Client: The target is holo-[acyl-carrier-protein] synthase.

Target sequence: MILGVGTDLVEINRIKNNYLRLAERVLTDKELKLFSEFQNEKRKLEYLAGRFAAKEAYAKALGTGIGDVSFKDIEVLHDELGKPYINVQNDTKVHLSISHTEQYAIAFVIIEK

Starting minibinder sequence: NDEEKLTPEQLEATMKMGRKVLREAKAKARKLLKREKKKGPKAYKRAKKLFEDAFREARRMVRDAEDANNQ

Folding the sequences together gives this model.
């Protein structure tokens, strides 16, 4: 059963000025660990924007909207091939696609049960 | 030429980004819609609308990003 589908696009220039504060608010501890390991700002921003877009798309797919769902309750990890996935503790299956440029990140989320 | 606008190369990259995500999403949607169709017409119609709305939103967001740079 398809529970929901959501998508979101993040403009990287809109998060540049306060990105460290945004990272602390949006990223889980595991995500922050990887974020801190990037050595240049461009990679930090692309990672953050991708995770932010993914979490917003997931919230849209649930129908909860932003503000009712904690970003730290949504965890985006990567598998052994480096493909991102949303880590869930329920019996749903979540399909995630992320892509980015230097200026934008876009995510698409499908939630099925 | 630097009036908050993307270069032609950056615009092409933005469109390529959008096409890649939509291609992957459509491939997944096709497989999932076949499974929903087996559950009956109500399940199929609901799932199809959810995908179509999200595809439209994704296309709109990429187009809006393009248009903001082509005013």
């Amino acid at each position: 059963m398809i529970l929901g589908v959501g998508t979101d696009l993040v403009e990287i220039n809109r998060i540049k000025n306060n990105y460290l504060r945004l990272a602390e608010r949006v990223l889980t501890d595991k995500e922050l660990k990887l974020f801190s390991e990037f050595q240049n700002e461009k990679r930090k921003l692309e990672y953050l924007a991708g995770r932010f877009a993914a979490k917003e798309a997931y919230a849209k797919a649930l129908g909860t909207g932003i503000g009712d769902v904690s970003f730290k309750d949504i965890e985006v990890l990567h598998d052994e091939l480096g493909k991102p996935y949303i880590n869930v503790q329920n019996d749903t299956k979540v399909h995630l696609s992320i892509s980015h440029t230097e200026q934008y990140a876009i995510a698409f989320v499908i939630i099925e049960k | 030429n630097d009036e908050e606008k993307l270069t032609p190369e950056q615009l092409e990259a933005t469109m390529k980004m959008g096409r890649k995500v939509l291609r992957e999403a459509k491939a997944k949607a096709r497989k999932l819609l076949k499974r929903e169709k087996k559950k009956g017409p109500k399940a199929y119609k609901r799932a199809k609308k959810l995908f179509e709305d999200a595809f439209r939103e994704a296309r709109r967001m990429v187009r809006d990003a393009e248009d903001a740079n082509n005013q």

Consultant: All structures and binding effects here come from computed predictions, not laboratory measurements.

Client: Trial 1 pairs M17H with L50I. Binder Met17 touches target Ser99, His100, Thr101, Tyr104 and Ile106, and binder Leu50 touches target Val5. Is the pair expected to enhance or reduce affinity?

Consultant: It is expected to reduce it greatly, so the start remains the reference. The variant cannot be placed reliably on the target, and the two edits' effects cannot be separated.

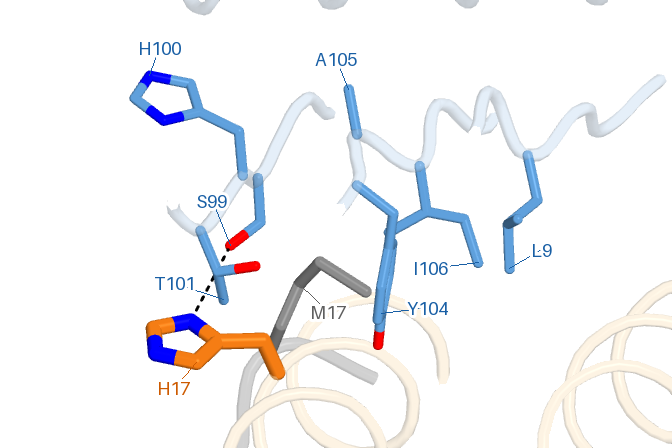
M17H near target Ser99, His100 and Tyr104, with the old side chain gray, the new one orange and target residues blue. Here and below, any dashes link polar atoms that lie close in one sampled model; the description keeps to bonds found in a majority of the models.

Client: Trial 2 changes that same methionine alone, with M17Y. Keep, cut, or indifferent?

Consultant: Cut; predicted binding worsens sharply. No dependable bound arrangement emerges, but a rigid ring may fit poorly where flexible methionine follows the target's strand and loop.

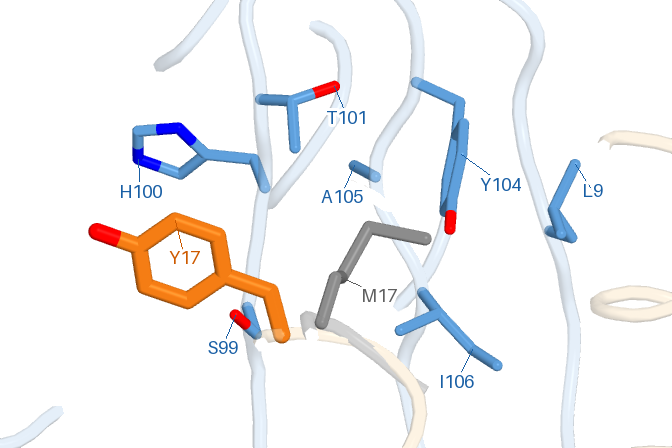
M17Y beside target Ser99, Thr101, Tyr104 and Ile106.

Client: Trial 3 combines Q10E and A65F. Binder Gln10 rests against target Gln103, and binder Ala65 against target Tyr104. How would you characterise the outcome?

Consultant: Severely impaired binding is predicted, and the new contacts are uncertain. Either the added charge or the much larger ring could be responsible.

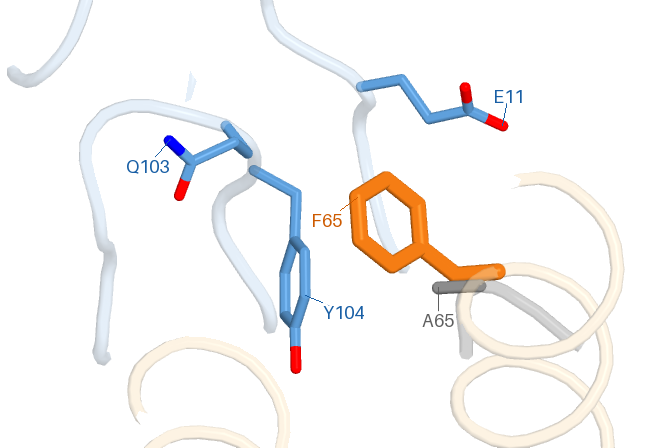
A65F with target Glu11, Gln103 and Tyr104.

Client: Trial 4 is R46K. Binder Arg46 hydrogen-bonds to the backbone of target Ile2 and Leu3. Does the variant bind more or less avidly?

Consultant: Less avidly, by prediction. Lysine has fewer hydrogen-bonding options than arginine, but without a trustworthy placement, the contacts cannot establish the cause.

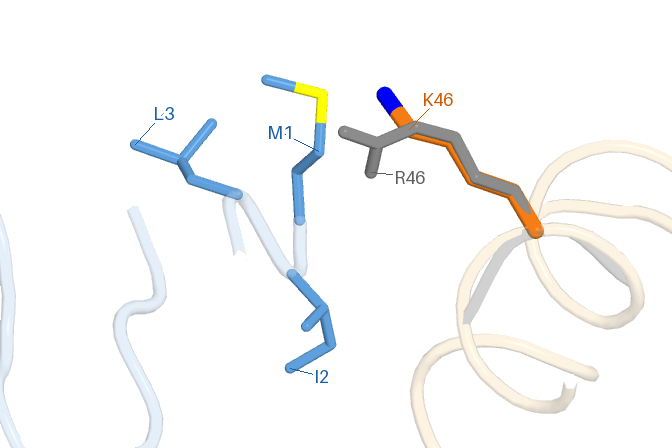
R46K near target Met1, Ile2 and Leu3.

Client: Trial 5 makes K28S and V62L. Binder Lys28 lies against target His95, while binder Val62 only grazes target Leu9 and Ile106. Which binds more strongly, variant or reference?

Consultant: The variant is predicted to be far stronger and becomes the reference. Binder Leu62 now presses against both of those neighbours, and Ser28 just brushes target Ile110. Binder Leu6 and Leu22 also gain contacts with target Tyr104 and Phe108, respectively. The longer leucine plausibly fills a hydrophobic gap, though either edit may contribute.

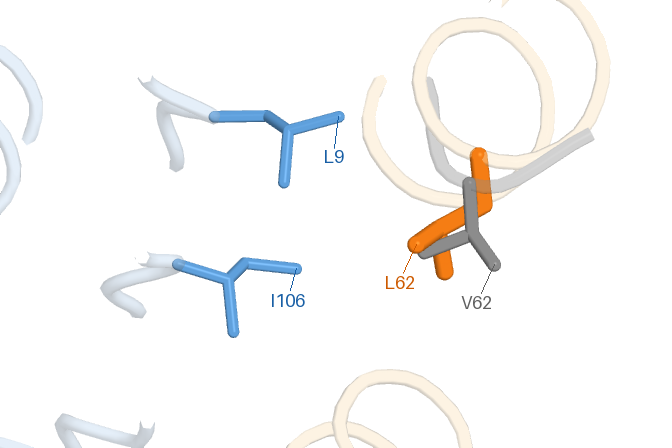
V62L with target Leu9 and Ile106.

Client: Trial 6 is A65V, at the binder's second-helix alanine touching target Tyr104. Could it boost binding?

Consultant: Yes, it is expected to, and Val65 joins the reference. It still meets target Tyr104. A small branched side chain probably covers more of that ring without the bulk of phenylalanine.

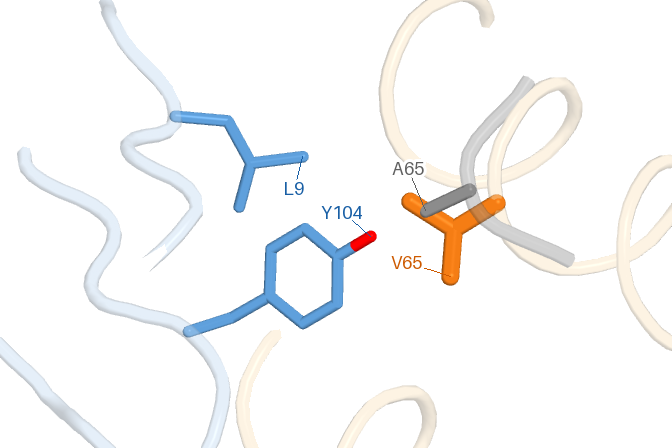
A65V with target Leu9 and Tyr104.

Client: Trial 7 is L50F. In the reference, binder Leu50 contacts target Ile2 and Val5. Is the edit expected to be affinity-enhancing or affinity-reducing?

Consultant: Expected to be strongly reducing. Phe50 spreads across target Ile2, Leu3, Gly4 and Val5, so touching more residues need not help. The ring may be too bulky to sit comfortably against this strand.

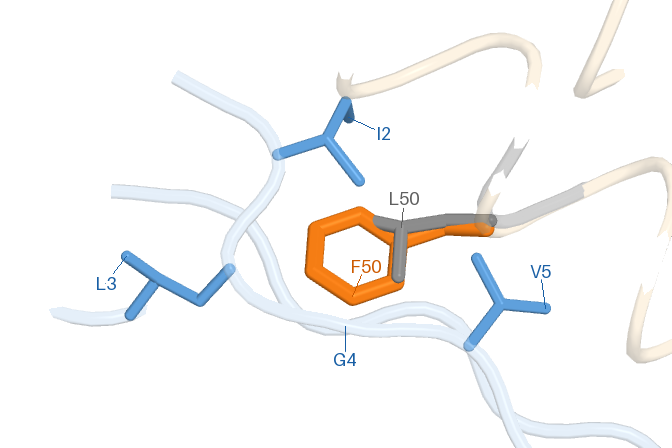
L50F beside target Ile2, Leu3, Gly4 and Val5.

Client: Trial 8 joins A13E and T14L on the binder's first helix. Ala13 skims target Thr101, and Thr14 meets target Tyr104. What is your call: keep, cut, or indifferent?

Consultant: Cut; modelled binding is much weaker. Glu13 rests on target Thr101 and Leu14 on target Tyr104, but binder Leu62 loses target Ile106. The larger side chains may shift how the helices sit, with neither individually implicated.

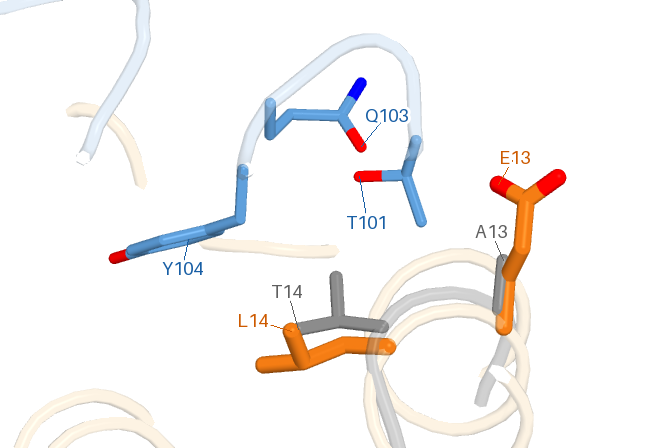
T14L and A13E near target Thr101, Gln103 and Tyr104.

Client: Trial 9 is L62A, at the binder leucine contacting target Ile106. Characterise the binding outcome.

Consultant: Heavily impaired, according to the prediction. Ala62 makes no lasting contact, binder Leu22 loses target Phe108, and binder Ala58 loses target Thr7. This suggests that hydrophobic reach at position 62 also steadies packing elsewhere.

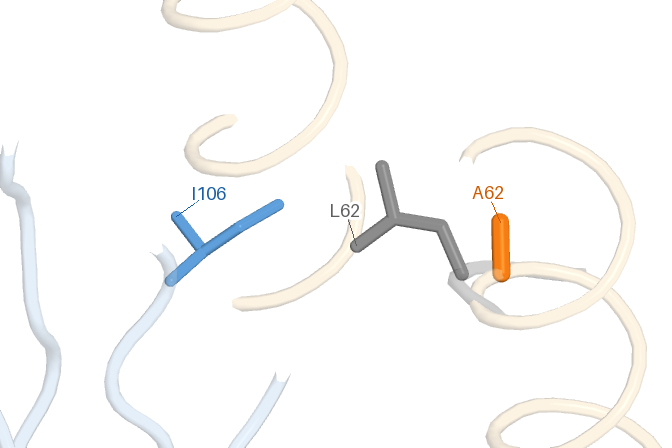
L62A with target Ile106.

Client: Trial 10 combines F51I and V65A. Binder Phe51 sits on target Val5 and Ile110, and binder Val65 on target Tyr104. Is binding more or less avid afterwards?

Consultant: Less avid, as modelled. Ile51 touches target Ile2 instead, while Ala65 keeps its partner. Among other shifts, binder Leu50 loses target Val5, and binder Glu24 loses its hydrogen bond to target Ser97. Undoing A65V probably costs something, leaving the share of F51I unclear.

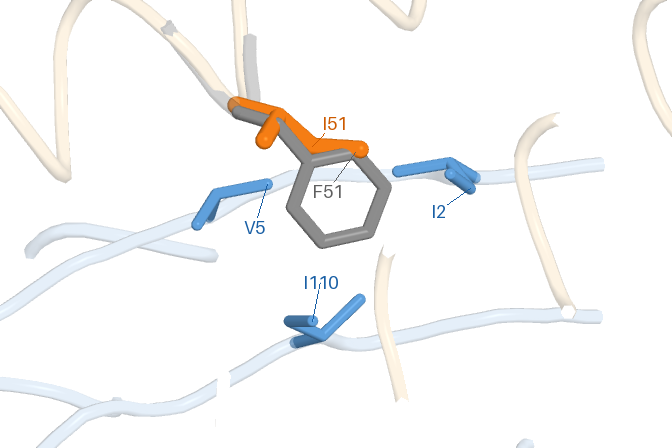
F51I among target Ile2, Val5 and Ile110.

Client: Trial 11 makes L22M and E57D. Binder Leu22 touches target Phe108; binder Glu57 touches target Thr7 and forms a salt bridge with target Lys60. How does this rank against the reference?

Consultant: They look equivalent in the prediction, so the reference stays. Asp57 preserves both interactions, suggesting that a shorter acid suffices. Met22 has no stable contact, binder Glu36 loses target Met1, and binder Leu62 loses target Ile106. The contacts do not explain why these losses cost so little.

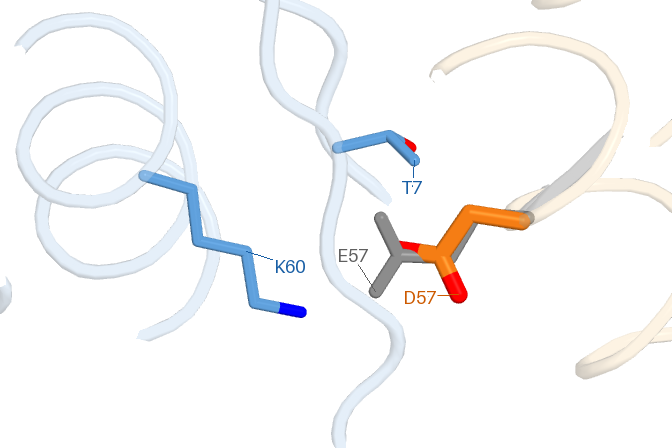
E57D with target Thr7 and Lys60.

Client: Trial 12 is A58H. Binder Ala58, on the second helix, lies against target Thr7. Could this boost avidity?

Consultant: Yes, stronger binding is predicted, and His58 enters the reference. It hydrogen-bonds to target Thr7 and leans on target Ile106. Histidine's polar ring seems suited to a spot where a hydroxyl adjoins a hydrophobic side chain. Binder Phe51 also gains target Ile2, although binder Val21, Leu22 and Leu50 give up some packing.

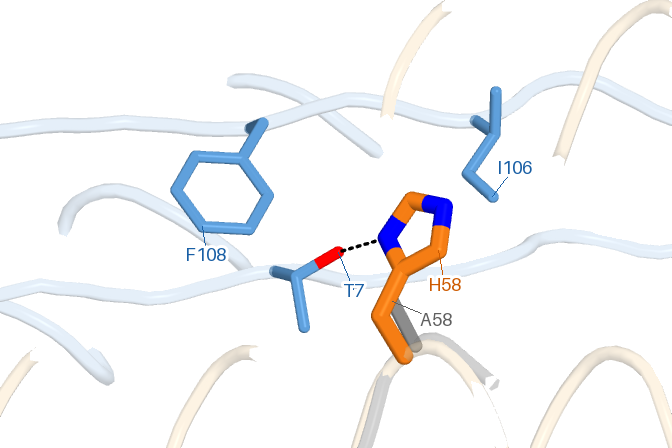
A58H near target Thr7, Ile106 and Phe108.

Client: Trial 13 is Q10E alone, at the binder glutamine touching target Gln103. Is it expected to raise or lower affinity?

Consultant: Expected to do neither, so it is not carried forward. Glu10 adds a hydrogen bond to target Gln103, perhaps merely replacing bonds to water. This points toward A65F as the problem in trial 3, although the surrounding design differs.

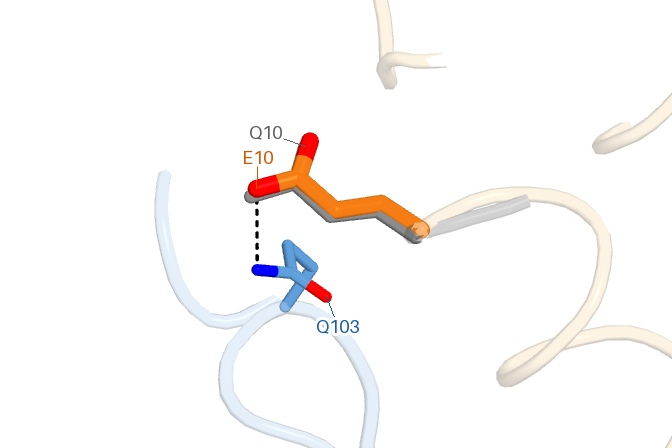
Q10E beside target Gln103.

Client: Trial 14 pairs M17L with L32S. Binder Met17 still touches target Ser99, His100, Thr101, Tyr104 and Ile106, and binder Leu32 spans target Ile2 and Ile110. Keep, cut, or indifferent?

Consultant: Cut; computed binding falls steeply. Leu17 misses target Tyr104, and Ser32 retains only target Ile2. Binder His58 loses target Ile106, and binder Glu36 approaches the like-charged target Glu112. Thinner hydrophobic packing at either edited site could account for the decline.

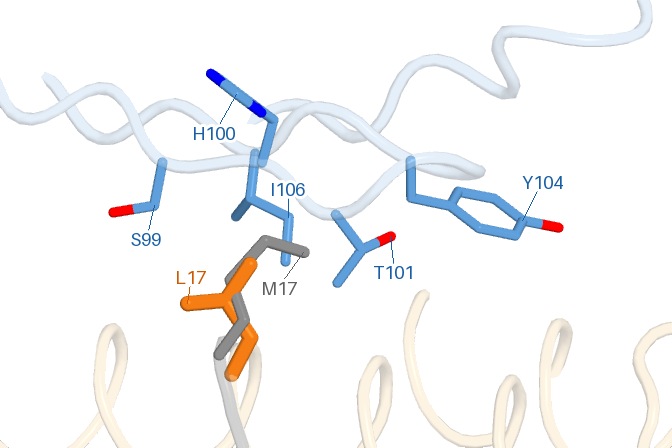
M17L among target Ser99, His100, Thr101, Tyr104 and Ile106.

Client: Trial 15 makes S28A and L32Q. Binder Ser28 scarcely reaches target Ile110, while Leu32 contacts that residue and target Ile2. How would you describe the outcome?

Consultant: Greatly impaired binding is predicted. Ala28 meets target His95; Gln32 keeps target Ile2 and hydrogen-bonds to target Glu112, but leaves target Ile110. Both polar replacements of Leu32 lose that contact, suggesting a hydrophobic preference, though neither comes alone.

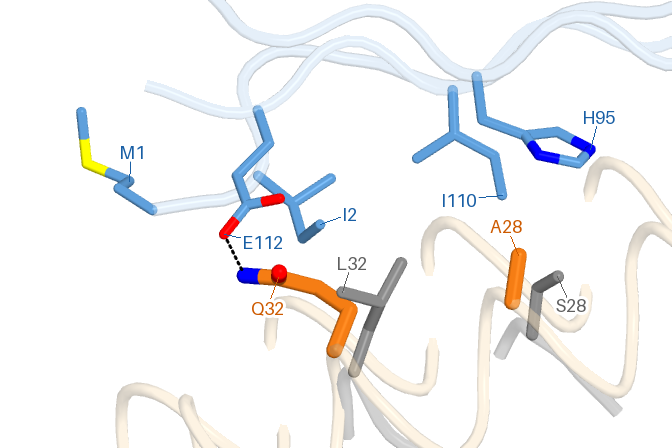
L32Q and S28A near target Ile2, His95, Ile110 and Glu112.

Client: Trial 16 is E4D. Binder Glu4 sits in a loop without a consistent target contact. Does the variant bind more or less avidly?

Consultant: Apparently neither; predicted binding is unchanged, as is the reference. Asp4 hydrogen-bonds to target Asn13, but a bond from a presumably mobile loop may be worth little.

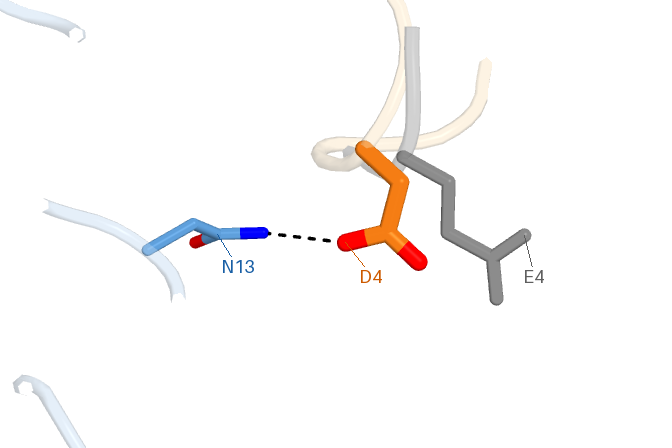
E4D with target Asn13.

Client: Trial 17 combines M17Q and E36W. Binder Met17 covers its patch from target Ser99 to Ile106. Binder Glu36 touches target Met1 and Ile2, hydrogen-bonding to the former's backbone. Which is stronger, variant or reference?

Consultant: The reference is predicted to bind more strongly. Gln17 hydrogen-bonds to target Ser99 and touches Thr101, but abandons the rest of the patch. Trp36 keeps the old packing and trades the backbone bond for one to target Glu112. Binder Arg46 loses its bond to target Ile2, and binder His58 loses target Ile106. The new polar contacts apparently fail to compensate, though neither edit is isolated.

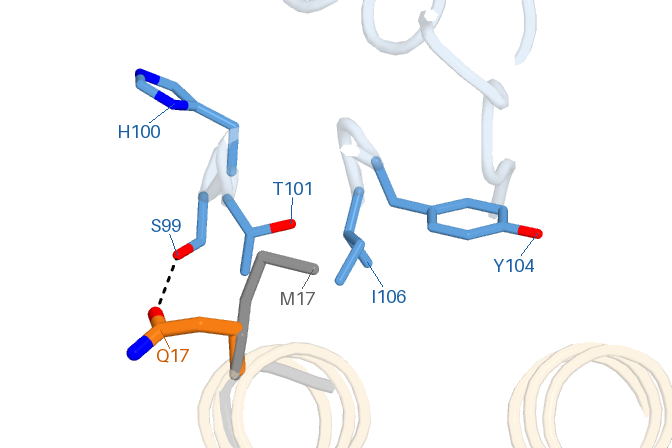
M17Q with target Ser99, Thr101, Tyr104 and Ile106.

Client: Trial 18 makes R46F and F51L. Binder Arg46 hydrogen-bonds to the backbone of target Ile2, and binder Phe51 contacts target Ile2, Val5 and Ile110. Could the pair boost binding?

Consultant: No, binding is expected to stay level, and the reference stands. Phe46 only grazes target Ile2, while Leu51 keeps phenylalanine's partners. Binder Val21 gains target Ser97, Ile98 and Ser99. The arginine's bond thus seems dispensable here, so its loss alone may not explain R46K.

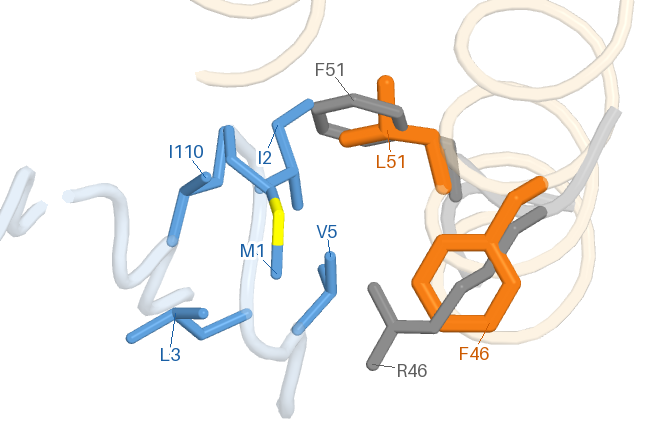
F51L and R46F near target Ile2, Leu3, Val5 and Ile110.

Client: Which design ranks best overall?

Consultant: The trial 12 variant, carrying K28S, A58H, V62L and A65V. It is predicted to bind far better than the start, with a confidently modelled interface.

Its sequence: NDEEKLTPEQLEATMKMGRKVLREAKASARKLLKREKKKGPKAYKRAKKLFEDAFREHRRMLRDVEDANNQ

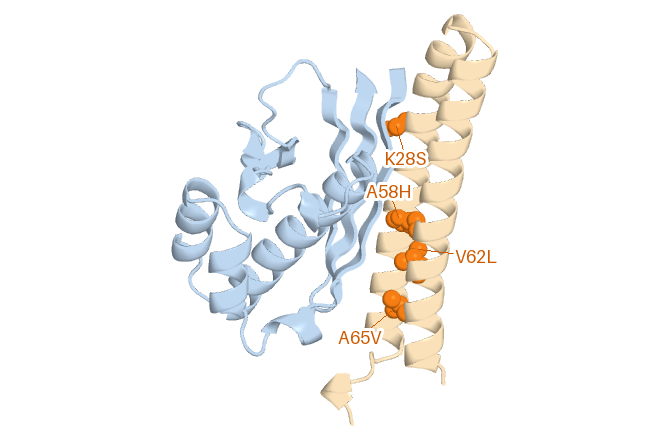
The whole final complex, with the target pale blue, the binder pale orange and side chains that differ from the start as orange spheres.

Client: What does this target want from a binder?

Consultant: The predictions favor two helices laying well-sized hydrophobic side chains across the target's strands. On the binder's first helix, that means flexible Met17 against target Ser99 to Thr101, Tyr104 and Ile106, and probably Leu32 against target Ile2 and Ile110. On the second, it means Leu50 near target Ile2, phenylalanine or perhaps leucine at 51 over target Val5 and Ile110, and Val65 on target Tyr104. Leu62, introduced alongside Ser28, is also favored, although its direct contact does not persist in the best design.

The favored polar groups are binder His58, which both bonds to target Thr7 and packs against target Ile106, and an acid at 57 facing target Lys60. Binder Arg35 pairs with target Glu112, but no edit tests it.

The predictions argue against tyrosine at binder position 17, phenylalanine at 50 and probably 65, alanine at 62 and lysine at 46. Less certainly, they discourage other replacements of Met17 and polar residues at 32. Extra hydrogen bonds at peripheral positions 4 and 10 bring no predicted gain.